# Side-chain changes at an antibody interface with transcription elongation factor 1 homolog

Transcription elongation factor 1 homolog is a small eukaryotic zinc-binding protein that associates with RNA polymerase II. The site considered here lay mainly on its strands, with additional loop and helical residues.

Target sequence: MGKRKSRAKPVKRMEQKVPTTFDCPFCNHEKAVDCKIDKDTSIGSIRCRVCNESYQMITNYLSEPIDVYSEWIDQCEAANQ

Starting antibody Fv: VH: QVQLQESGPGLVKPSETLSLTCTVSGFSISGYLWHWVRQAPGKGLEWLGVIHHSGSTLYNTPFTSRLTISVDTSKNQFSLKLSSVTAADTAVYYCARDDDDYFDHWGQGTLVTVSS VL: EIVLTQSPDFQSVTPKEKVTITCRASQSVGDKLHWYQQKPDQSPKLLIKHVSESVSGIPSRFSGSGSGTDFTLTINSLEAEDAATYYCQQMKRLPPTFGQGTKLEIK

Predicted starting complex, target first:
């Protein structure tokens, strides 16, 4: 907390944010999948820009884009078994 | 073609539980959000709640103590139970698919009348 | 909760006329504003999504416009089959809400 805060300036700080872009599990294009979590509705959505495959889920205030992606990956793996 | 169809008793006695099932055909219930919306006779549309295939739900605040939405992925169905009904719960009940914050497919609707 | 107020509540219209229905939101809904048509004894049918985006299978005479809190559904050259009740709907915040409806009848 303090270490990161003391290093970061508003204009120059490189912020290590949770990623919102991921590789597509259907078409395997790198960083082709975008995730959005809408805090006003508690709905997370994820979609591939290349193949248009998508997934939605209900989120809570602790949810991060990686959580939506991980659930989508788990659903894809379950369908392949 | 994606189709949604509501089913259940059309007449429910006051204080009992209204129970409906939405059967989804032509598409898997996974990957989308599934909603219940109702319309009292001659009135507008009222959102009740939403379910995800994992079982996660969100309910409209006035209904949180009486409403249960559930899903059965093996049957490609989701269901609604509304307990302690009154005449105010008389309405046409619709199930609907949410595909990016709009309802792109609706069931035909089923009228449920709450009466002795 | 976000209240959507439509105007007018009712309008009697002549075929071939241009019809405008407005929807005002009590707070900004961004682009999460959609339009539905409901004919008597039928379920709602999606007409316009995200303010102005077309929907497959919907006649091109239907269009939407607006931003923020003020939105408009336009029917350019009304057909007799367009007699119905029209609803706007927002998904910016839970609960999703609908306008009170605008009923169009043919003269």
């Amino acid at each position: 907390m303090g270490k990161r805060k003391s290093r970061a300036k508003p204009v120059k700080r490189m912020e290590q944010k949770v990623p919102t872009t991921f590789d597509c599990p259907f078409c395997n294009h790198e960083k082709a999948v975008d995730c959005k979590i809408d805090k006003d509705t508690s709905i997370g959505s994820i979609r591939c820009r290349v193949c248009n495959e998508s997934y939605q889920m209900i989120t809570n205030y602790l949810s991060e884009p990686i959580d939506v992606y991980s659930e989508w990956i788990d659903q894809c793996e379950a369908a392949n078994q | 073609q994606v189709q949604l169809q509501e089913s259940g008793p059309g007449l429910v006695k006051p204080s009992e539980t209204l129970s409906l099932t939405c059967t989804v055909s032509g598409f898997s219930i996974s990957g989308y959000l599934w909603h219940w919306v109702r319309q009292a006779p001659g009135k507008g549309l009222e959102w009740l709640g939403v379910i995800h295939h994992s079982g996660s739900t969100l309910y409209n605040t006035p209904f949180t103590s009486r409403l249960t939405i559930s899903v059965d992925t093996s049957k490609n169905q989701f269901s609604l139970k509304l307990s302690s009904v009154t005449a105010a719960d008389t309405a046409v009940y619709y199930c609907a698919r949410d595909d990016d914050d709009y309802f792109d497919h609706w069931g035909q609707g089923t009228l449920v009348t709450v009466s002795s | 909760e976000i209240v959507l107020t439509q105007s007018p509540d009712f309008q009697s219209v002549t075929p071939k006329e241009k019809v405008t229905i407005t929807c005002r939101a009590s707070q900004s809904v961004g682009d999460k504003l959609h339009w539905y048509q409901q004919k008597p004894d039928q379920s709602p049918k999606l007409l316009i999504k995200h303010v102005s985006e077309s929907v497959s299978g919907i006649p091109s005479r239907f269009s939407g416009s607006g931003s923020g809190t003020d939105f408009t559904l336009t029917i350019n050259s009304l057909e007799a089959e367009d007699a119905a009740t029209y609803y706007c709907q927002q998904m910016k915040r839970l609960p999703p809400t609908f306008g009170q409806g605008t009923k169009l009848e043919i003269k």

The site comprised target Asp38, Ser42, Ile43, Arg47, Tyr55, Gln56, Met57 and Ile58 in strands, Asp40 and Thr41 in a loop, and the helical Glu71 and Gln75. Antibody residues carry the prefix H: (heavy chain) or L: (light chain), and unprefixed residues belong to the target. Numbering is sequential along each chain. Every structure and binding effect described here was computed, not measured.

## The surfaces around target Gln75, Ile43 and Ile58

In the first trial, the binder carrying H:p.Ser30Ile and L:p.Met91Phe was predicted to outperform the starting design, which could not be placed reliably on the target. H:Ile30, in CDR-H1, now rested against target Gln75, while L:Phe91, in CDR-L3, lay on Thr41 and Ile43. A larger nonpolar side chain and a rigid ring plausibly covered these separate patches better than serine and flexible methionine, although their contributions were not separated. Both changes were kept, and this design became the running best.

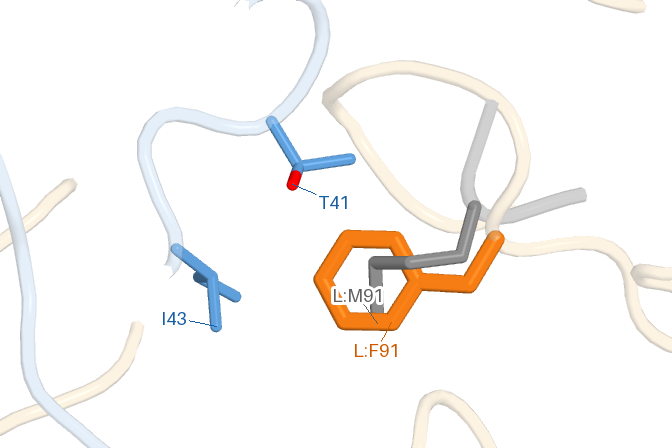
L:p.Met91Phe is shown beside target Thr41 and Ile43, with the old side chain gray, the new one orange and the target residues blue. Each close-up shows one of several predicted models, with close polar atoms joined by dashes; some don't hold up in repeat predictions, and the text doesn't count them.

The second trial assessed H:p.Leu58His with H:p.Asp100Gly; the binder underperformed the running best in predicted binding. H:Leu58, in CDR-H2, had packed against target Ile58, and H:Asp100, in CDR-H3, had grazed Arg47 and Gln56. The variant had no dependable pose and was set aside. A polar imidazole may have been a poorer partner for isoleucine, or glycine may have made CDR-H3 too flexible.

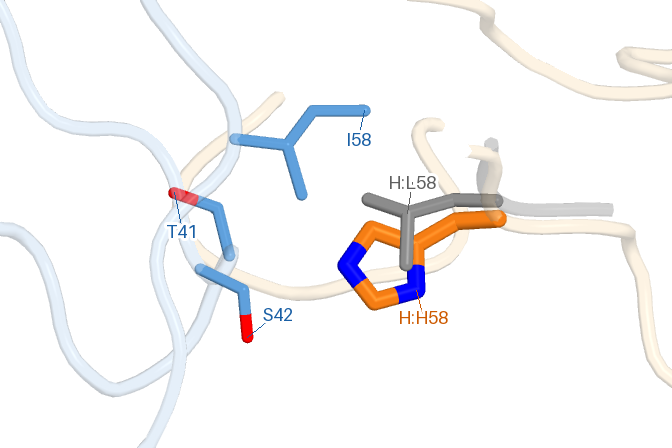
H:p.Leu58His is shown with target Thr41, Ser42 and Ile58.

Introducing H:p.Tyr32Phe and H:p.Thr57Asp in the third trial left predicted binding about steady. Either ring at the CDR-H1 position only brushed target Ser54 and Gln56, and the CDR-H2 residue stayed at the margin of Ile58. Such peripheral positions apparently tolerated the loss of a hydroxyl and the addition of a charge. Neither change was carried forward.

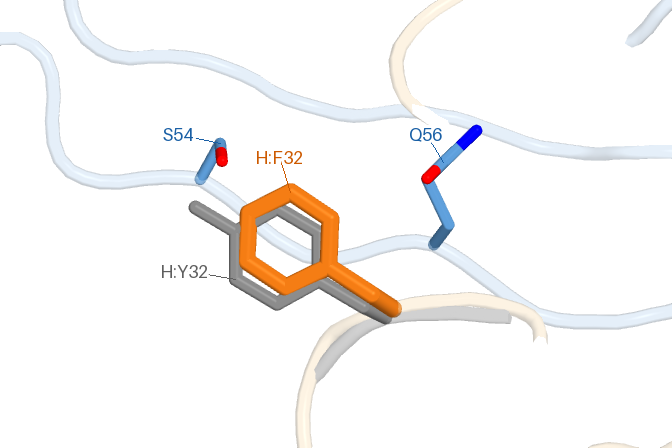
H:p.Tyr32Phe is shown with target Ser54 and Gln56.

Following H:p.Ile30Tyr and H:p.Gly31Tyr in the fourth trial, the target was expected to be bound less well than by the running best. H:Tyr30 only skimmed target Tyr55 and Gln75, whereas isoleucine had packed against Gln75. H:Tyr31 did lie against both, but the main-chain hydrogen bond between H:Gly31 and Gln56 disappeared, as did the packing of H:His53 on Tyr55. The bulky rings may have displaced CDR-H1 from the strand, and they were not kept.

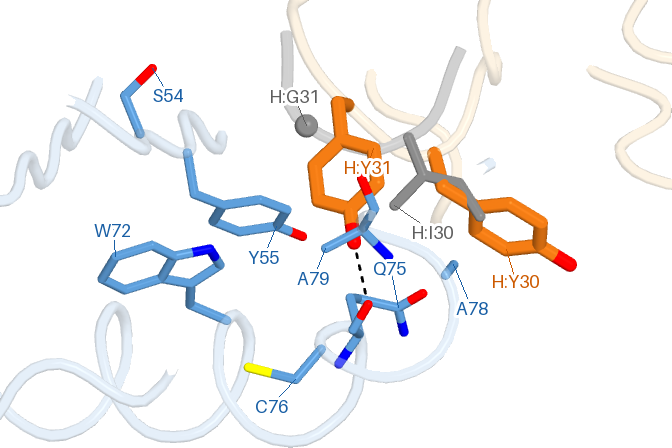
H:p.Ile30Tyr and H:p.Gly31Tyr are shown among target residues including Tyr55, Trp72 and Gln75.

The fifth trial's binder, carrying H:p.Ser56Phe and H:p.Leu58Ile, was predicted to fall far below the running best. Both original CDR-H2 residues had packed against target Ile58, and the variant could no longer be positioned with confidence. The phenyl ring may have lacked room, or isoleucine's branching near the backbone may have spoiled the fit. Hydrophobicity alone seemed insufficient here, and the pair was dropped.

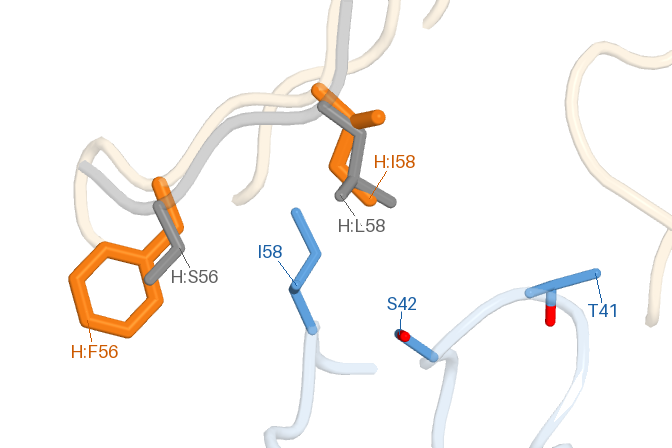
H:p.Ser56Phe and H:p.Leu58Ile are shown with target Thr41, Ser42 and Ile58.

## The heavy-chain loops over the target strands

The sixth trial assessed H:p.Gly31Thr, H:p.Leu33Tyr and H:p.Thr57Leu; computed binding was far worse. H:Gly31 had hydrogen-bonded to the backbone of target Gln56, and H:Leu33, also in CDR-H1, had lain across Ile43, Gln56 and Met57. H:Thr57 had hardly reached Ile58. No reliable pose remained, possibly because larger side chains crowded the close approach to the strands. The running best was retained.

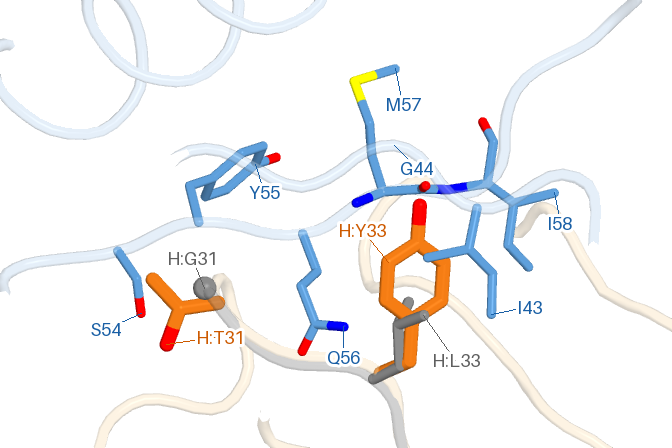
H:p.Gly31Thr and H:p.Leu33Tyr are laid onto the earlier design's pose, near target Ile43, Gln56 and Met57.

When H:p.Leu33Gln and H:p.Asp99Tyr were introduced in the seventh trial, much looser binding was predicted. Glutamine put a polar amide where leucine had covered target Ile43, Gln56 and Met57, while tyrosine removed the CDR-H3 carboxylate that had formed a salt bridge with Arg47. Either loss could explain why the variant lacked a well-defined placement. Both changes were discarded.

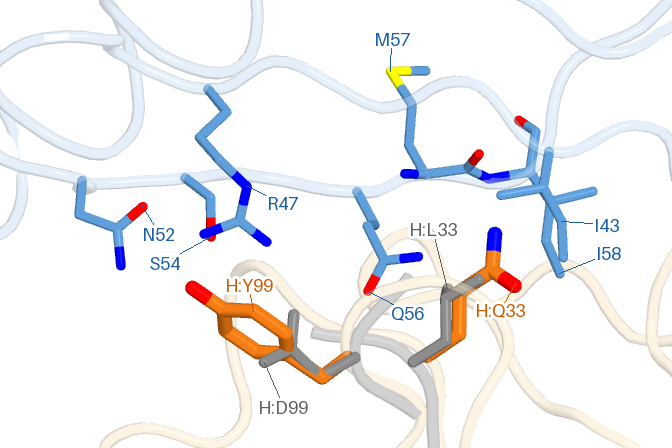
H:p.Leu33Gln and H:p.Asp99Tyr are laid onto the earlier design's pose, near target Ile43, Arg47 and Gln56.

After H:p.Leu33Ile and H:p.Val50Asp in the eighth trial, the target was expected to be bound far more weakly. H:Val50, in CDR-H2, had lightly touched target Ile58, next to the patch covered by H:Leu33, and the variant yielded no trustworthy complex. Burying a carboxylate near nonpolar side chains is generally costly, so the conservative exchange of leucine for isoleucine need not have been responsible. Neither was kept.

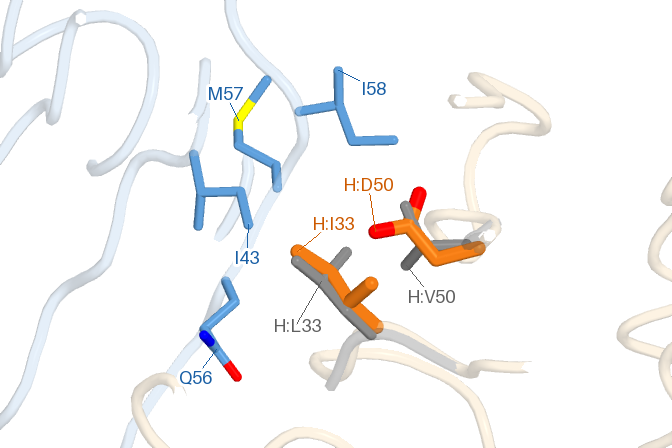
H:p.Leu33Ile and H:p.Val50Asp are laid onto the earlier design's pose, near target Ile43, Met57 and Ile58.

The binder carrying H:p.His52Thr and H:p.His53Lys in the ninth trial was predicted to underperform the running best by a wide margin. In CDR-H2, H:His52 had hydrogen-bonded to target Tyr55 and the Gln56 backbone while packing against Met57 and Ile58. H:His53 had also bonded to Tyr55, resting on it and on Gln75. Neither replacement offered histidine's combination of a flat face and directional hydrogen bonding, which may explain the uncertain pose. The pair was rejected.

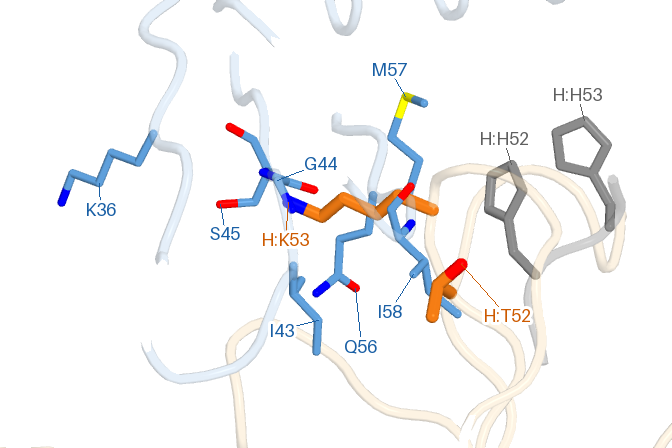
H:p.His52Thr and H:p.His53Lys are laid onto the earlier design's pose, near target Ile43, Gln56, Met57 and Ile58.

## CDR-L3 and the heavy-chain packing positions

The tenth trial assessed H:p.Ile30His, H:p.Val50Met and L:p.Leu94Tyr; the binder trailed the running best in modelled binding. H:His30 kept only a glancing contact with target Gln75, but H:Met50 packed against Ile43 and Ile58. L:Tyr94 preserved leucine's packing on Thr41 and added a hydrogen bond to its backbone. Elsewhere, H:Leu33 reached Ile58, and H:Asp100 gained a backbone hydrogen bond with Gln56. These mostly added contacts did not explain the decline, and the changes were dropped.

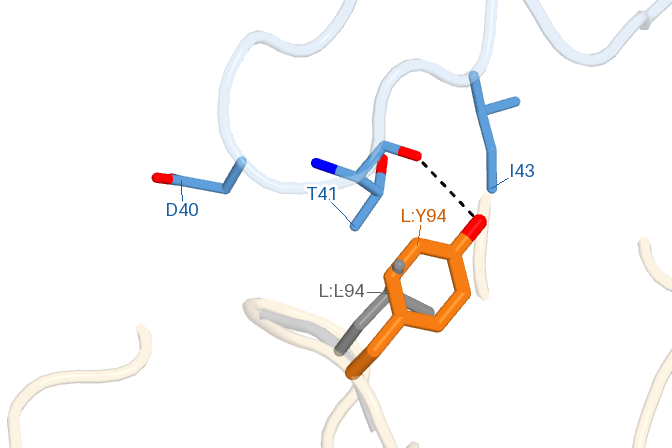
L:p.Leu94Tyr is shown with target Asp40, Thr41 and Ile43.

Introducing L:p.Lys92Tyr and L:p.Leu94Tyr in the eleventh trial gave much looser predicted binding. L:Lys92 had grazed target Asp40 and Thr41, and L:Leu94 had rested on Thr41. The variant had no convincing pose and was not retained. The rings may have crowded the target loop, and removing lysine also withdrew a positive charge from the vicinity of Asp40.

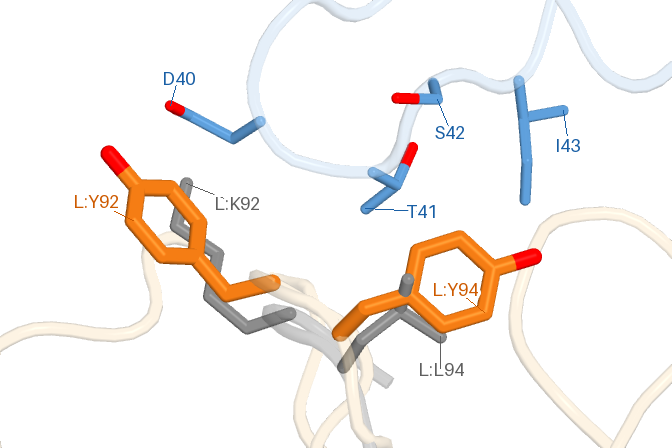
L:p.Lys92Tyr and L:p.Leu94Tyr are shown with target Asp40, Thr41, Ser42 and Ile43.

Following H:p.Leu33Met, H:p.His52Ala and H:p.Asp100Lys in the twelfth trial, the target was predicted to be bound far less well. Alanine could not reproduce the side-chain bonding and packing of H:His52 along target Tyr55 to Ile58. Methionine altered the shape presented to Ile43, Gln56 and Met57, and lysine brought a like charge to a position bordering Arg47. Any of these could have left the pose unresolved, and all were discarded.

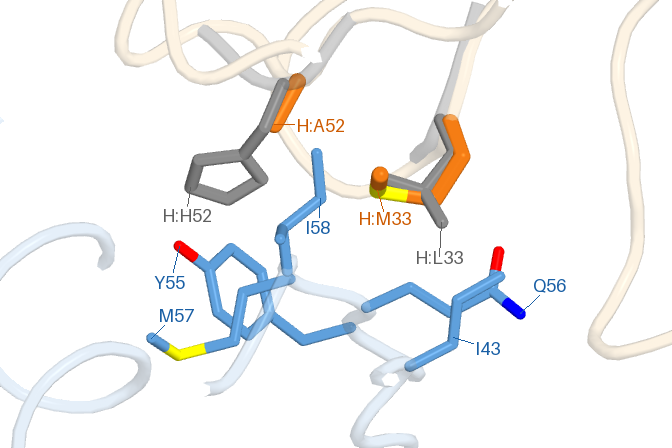
H:p.Leu33Met and H:p.His52Ala are shown with target Ile43 and Tyr55 through Ile58.

The thirteenth trial's binder, carrying H:p.Ile30Ser and H:p.Leu58Ser, fell far short of the running best in computed binding. Small polar side chains replaced the aliphatic ones that had covered target Gln75 and Ile58, and no secure placement was found. L:Phe91 was still present, so it apparently could not sustain the complex once both were removed. The running best stood.

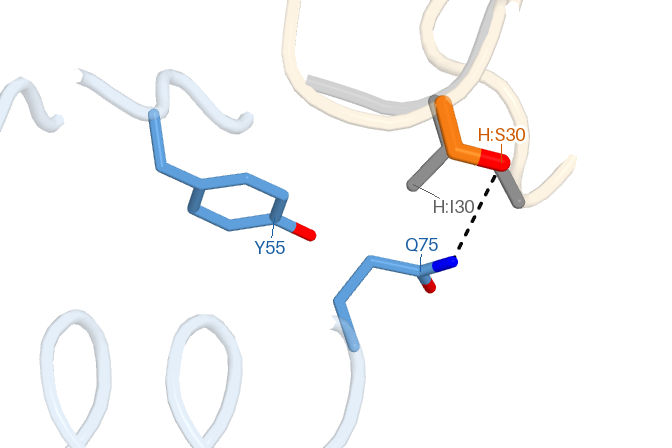
H:p.Ile30Ser is shown with target Tyr55 and Gln75.

The fourteenth trial assessed H:p.Leu33Val, H:p.Asp98Pro and L:p.Phe91Ser; the binder was predicted to underperform the running best. H:Leu33 and L:Phe91 had both packed against target Ile43, while H:Asp98 had only brushed Ile43 and Gln56. The shorter side chains may have uncovered Ile43, and proline may have distorted CDR-H3, but the pose was too uncertain to tell. None was carried forward.

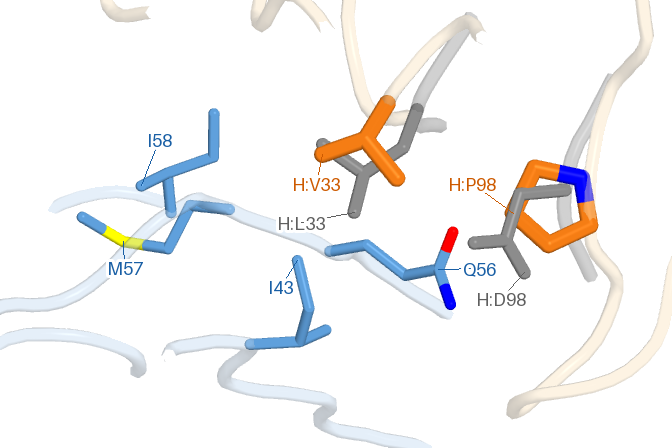
H:p.Leu33Val and H:p.Asp98Pro are shown with target Ile43, Gln56, Met57 and Ile58.

## CDR-H3 and CDR-L3 around the target loop

Introducing H:p.His53Gln, H:p.Asp98Ser and H:p.Asp101Tyr in the fifteenth trial gave tighter predicted binding. H:Gln53 kept the hydrogen bond to target Tyr55 but gave up packing on Tyr55 and Gln75, and H:Ser98 lost aspartate's faint contacts with Ile43 and Gln56. Whereas H:Asp101 had made no persistent contact, H:Tyr101 hydrogen-bonded to Asp38 and lay against Asp38, Thr41 and Ile43. H:Asp99 also gained a hydrogen bond to Gln56.

Tyrosine seemed the likeliest contributor, since its hydroxyl can donate a hydrogen bond to a carboxylate while its ring covers nonpolar surface, but no variant isolated it. All three changes entered the running best.

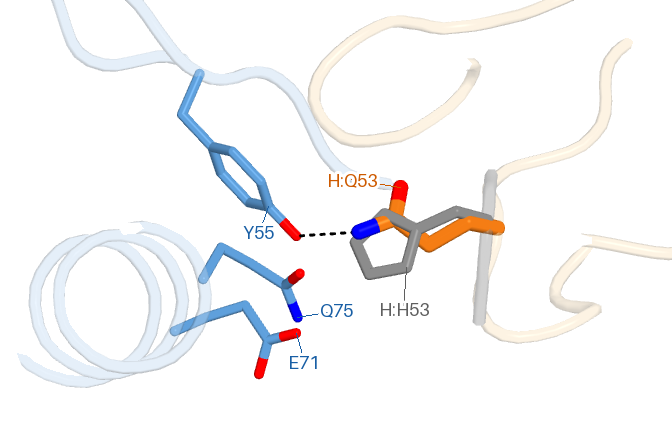
H:p.His53Gln is shown with target Tyr55, Glu71 and Gln75.

Following H:p.Ser98Leu and L:p.Arg93Ser in the sixteenth trial, the target was expected to be bound better than by the running best. H:Leu98 made a backbone hydrogen bond with target Gln56, which serine had lacked, while L:Ser93 remained as marginal to Asp40 and Thr41 as arginine had been. Nearby, L:Lys92 formed a salt bridge with Asp40, and the backbone of L:Leu94 bonded to that of Asp40. H:Val50 also settled against Ile58. Because the gains involved backbone atoms and unchanged residues, the loops had probably been reseated. Both changes were kept.

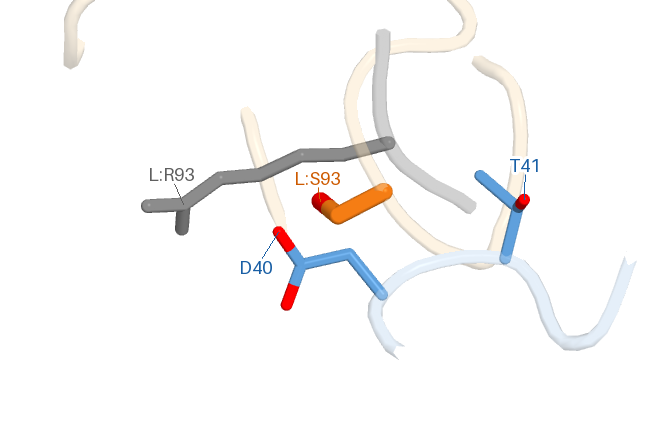
L:p.Arg93Ser is shown with target Asp40 and Thr41.

The binder carrying H:p.Asp99Glu and L:p.Leu94Asn in the seventeenth trial was predicted to outperform the running best. H:Glu99 maintained the salt bridge to target Arg47 with a longer side chain. L:Asn94 retained the main-chain bond to Asp40 and the packing on Thr41, and added a hydrogen bond to the Thr41 backbone. Tyrosine had made such a bond in the tenth trial without an overall gain, so asparagine's compactness or glutamate's reach may also have mattered. The pair was carried forward.

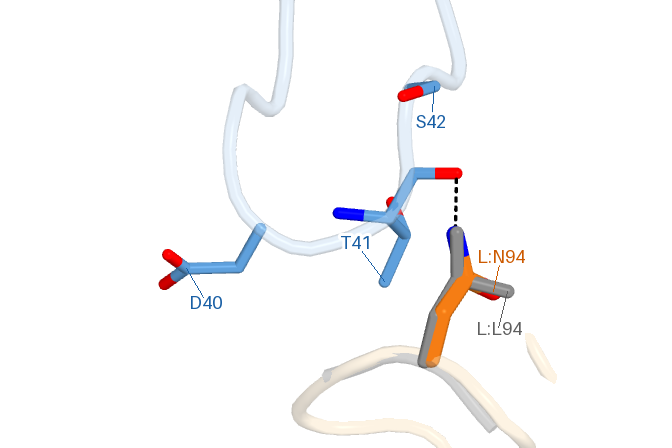
L:p.Leu94Asn is shown with target Asp40, Thr41 and Ser42.

The eighteenth trial assessed H:p.Val50Leu, L:p.Phe91Gln and L:p.Asn94Ser; the binder underperformed the running best in predicted binding. H:Leu50 packed against target Ile58 as valine had, but L:Gln91 only grazed Thr41 and Ile43, which phenylalanine had covered. L:Ser94 kept the main-chain bond to Asp40 while losing both the packing and the hydrogen bond at Thr41. Reduced coverage of Thr41 and Ile43 was the probable cost, and the changes were not adopted.

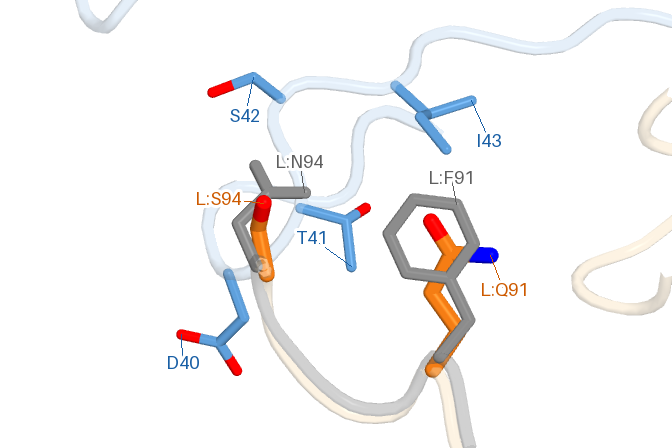
L:p.Phe91Gln and L:p.Asn94Ser are shown with target Asp40, Thr41, Ser42 and Ile43.

## The interface as a whole

The best design came from the seventeenth trial. It had a confidently modelled interface and was predicted to bind far better than the starting Fv. Its net changes were H:p.Ser30Ile, H:p.His53Gln, H:p.Asp98Leu, H:p.Asp99Glu, H:p.Asp101Tyr, L:p.Met91Phe, L:p.Arg93Ser and L:p.Leu94Asn.

Final sequence: VH: QVQLQESGPGLVKPSETLSLTCTVSGFSIIGYLWHWVRQAPGKGLEWLGVIHQSGSTLYNTPFTSRLTISVDTSKNQFSLKLSSVTAADTAVYYCARLEDYYFDHWGQGTLVTVSS VL: EIVLTQSPDFQSVTPKEKVTITCRASQSVGDKLHWYQQKPDQSPKLLIKHVSESVSGIPSRFSGSGSGTDFTLTINSLEAEDAATYYCQQFKSNPPTFGQGTKLEIK

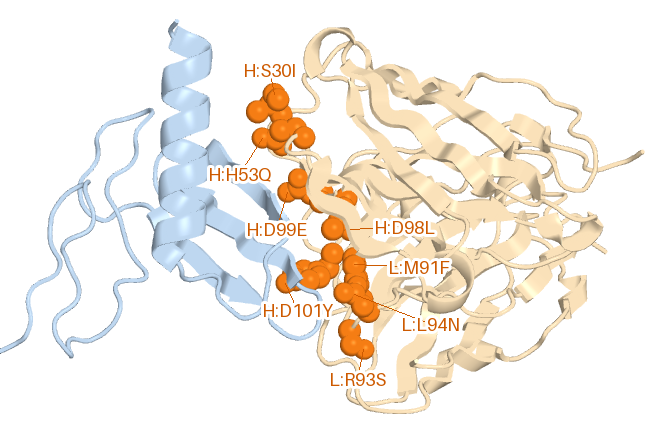
The final complex is shown with the target pale blue, the binder pale orange and the side chains that differ from the start as orange spheres.

The predictions favored closely fitted nonpolar side chains: H:Leu33 and L:Phe91 on target Ile43, H:Val50 and H:Leu58 on Ile58 alongside the small H:Ser56, and H:Ile30 on Gln75. Along Tyr55 and Gln56, they favored backbone bonding at H:Gly31 and H:Leu98, the imidazole of H:His52 and a hydrogen-bonding side chain such as H:Gln53. The charged residues were best met by an acid at H:99 for Arg47, L:Lys92 for Asp40 and H:Tyr101 for Asp38, with the compact amide of L:Asn94 at the target loop.

They disfavored designs that replaced H:Leu33, H:His52 or H:Leu58, enlarged H:Gly31 or H:Ser56, placed an acid at H:50, made H:30 or L:91 polar, or put tyrosine at L:94. Since every trial combined changes, each preference remained an inference. Overall, predicted binding was best when snug packing on the strands was preserved and complementary polar contacts were added around it.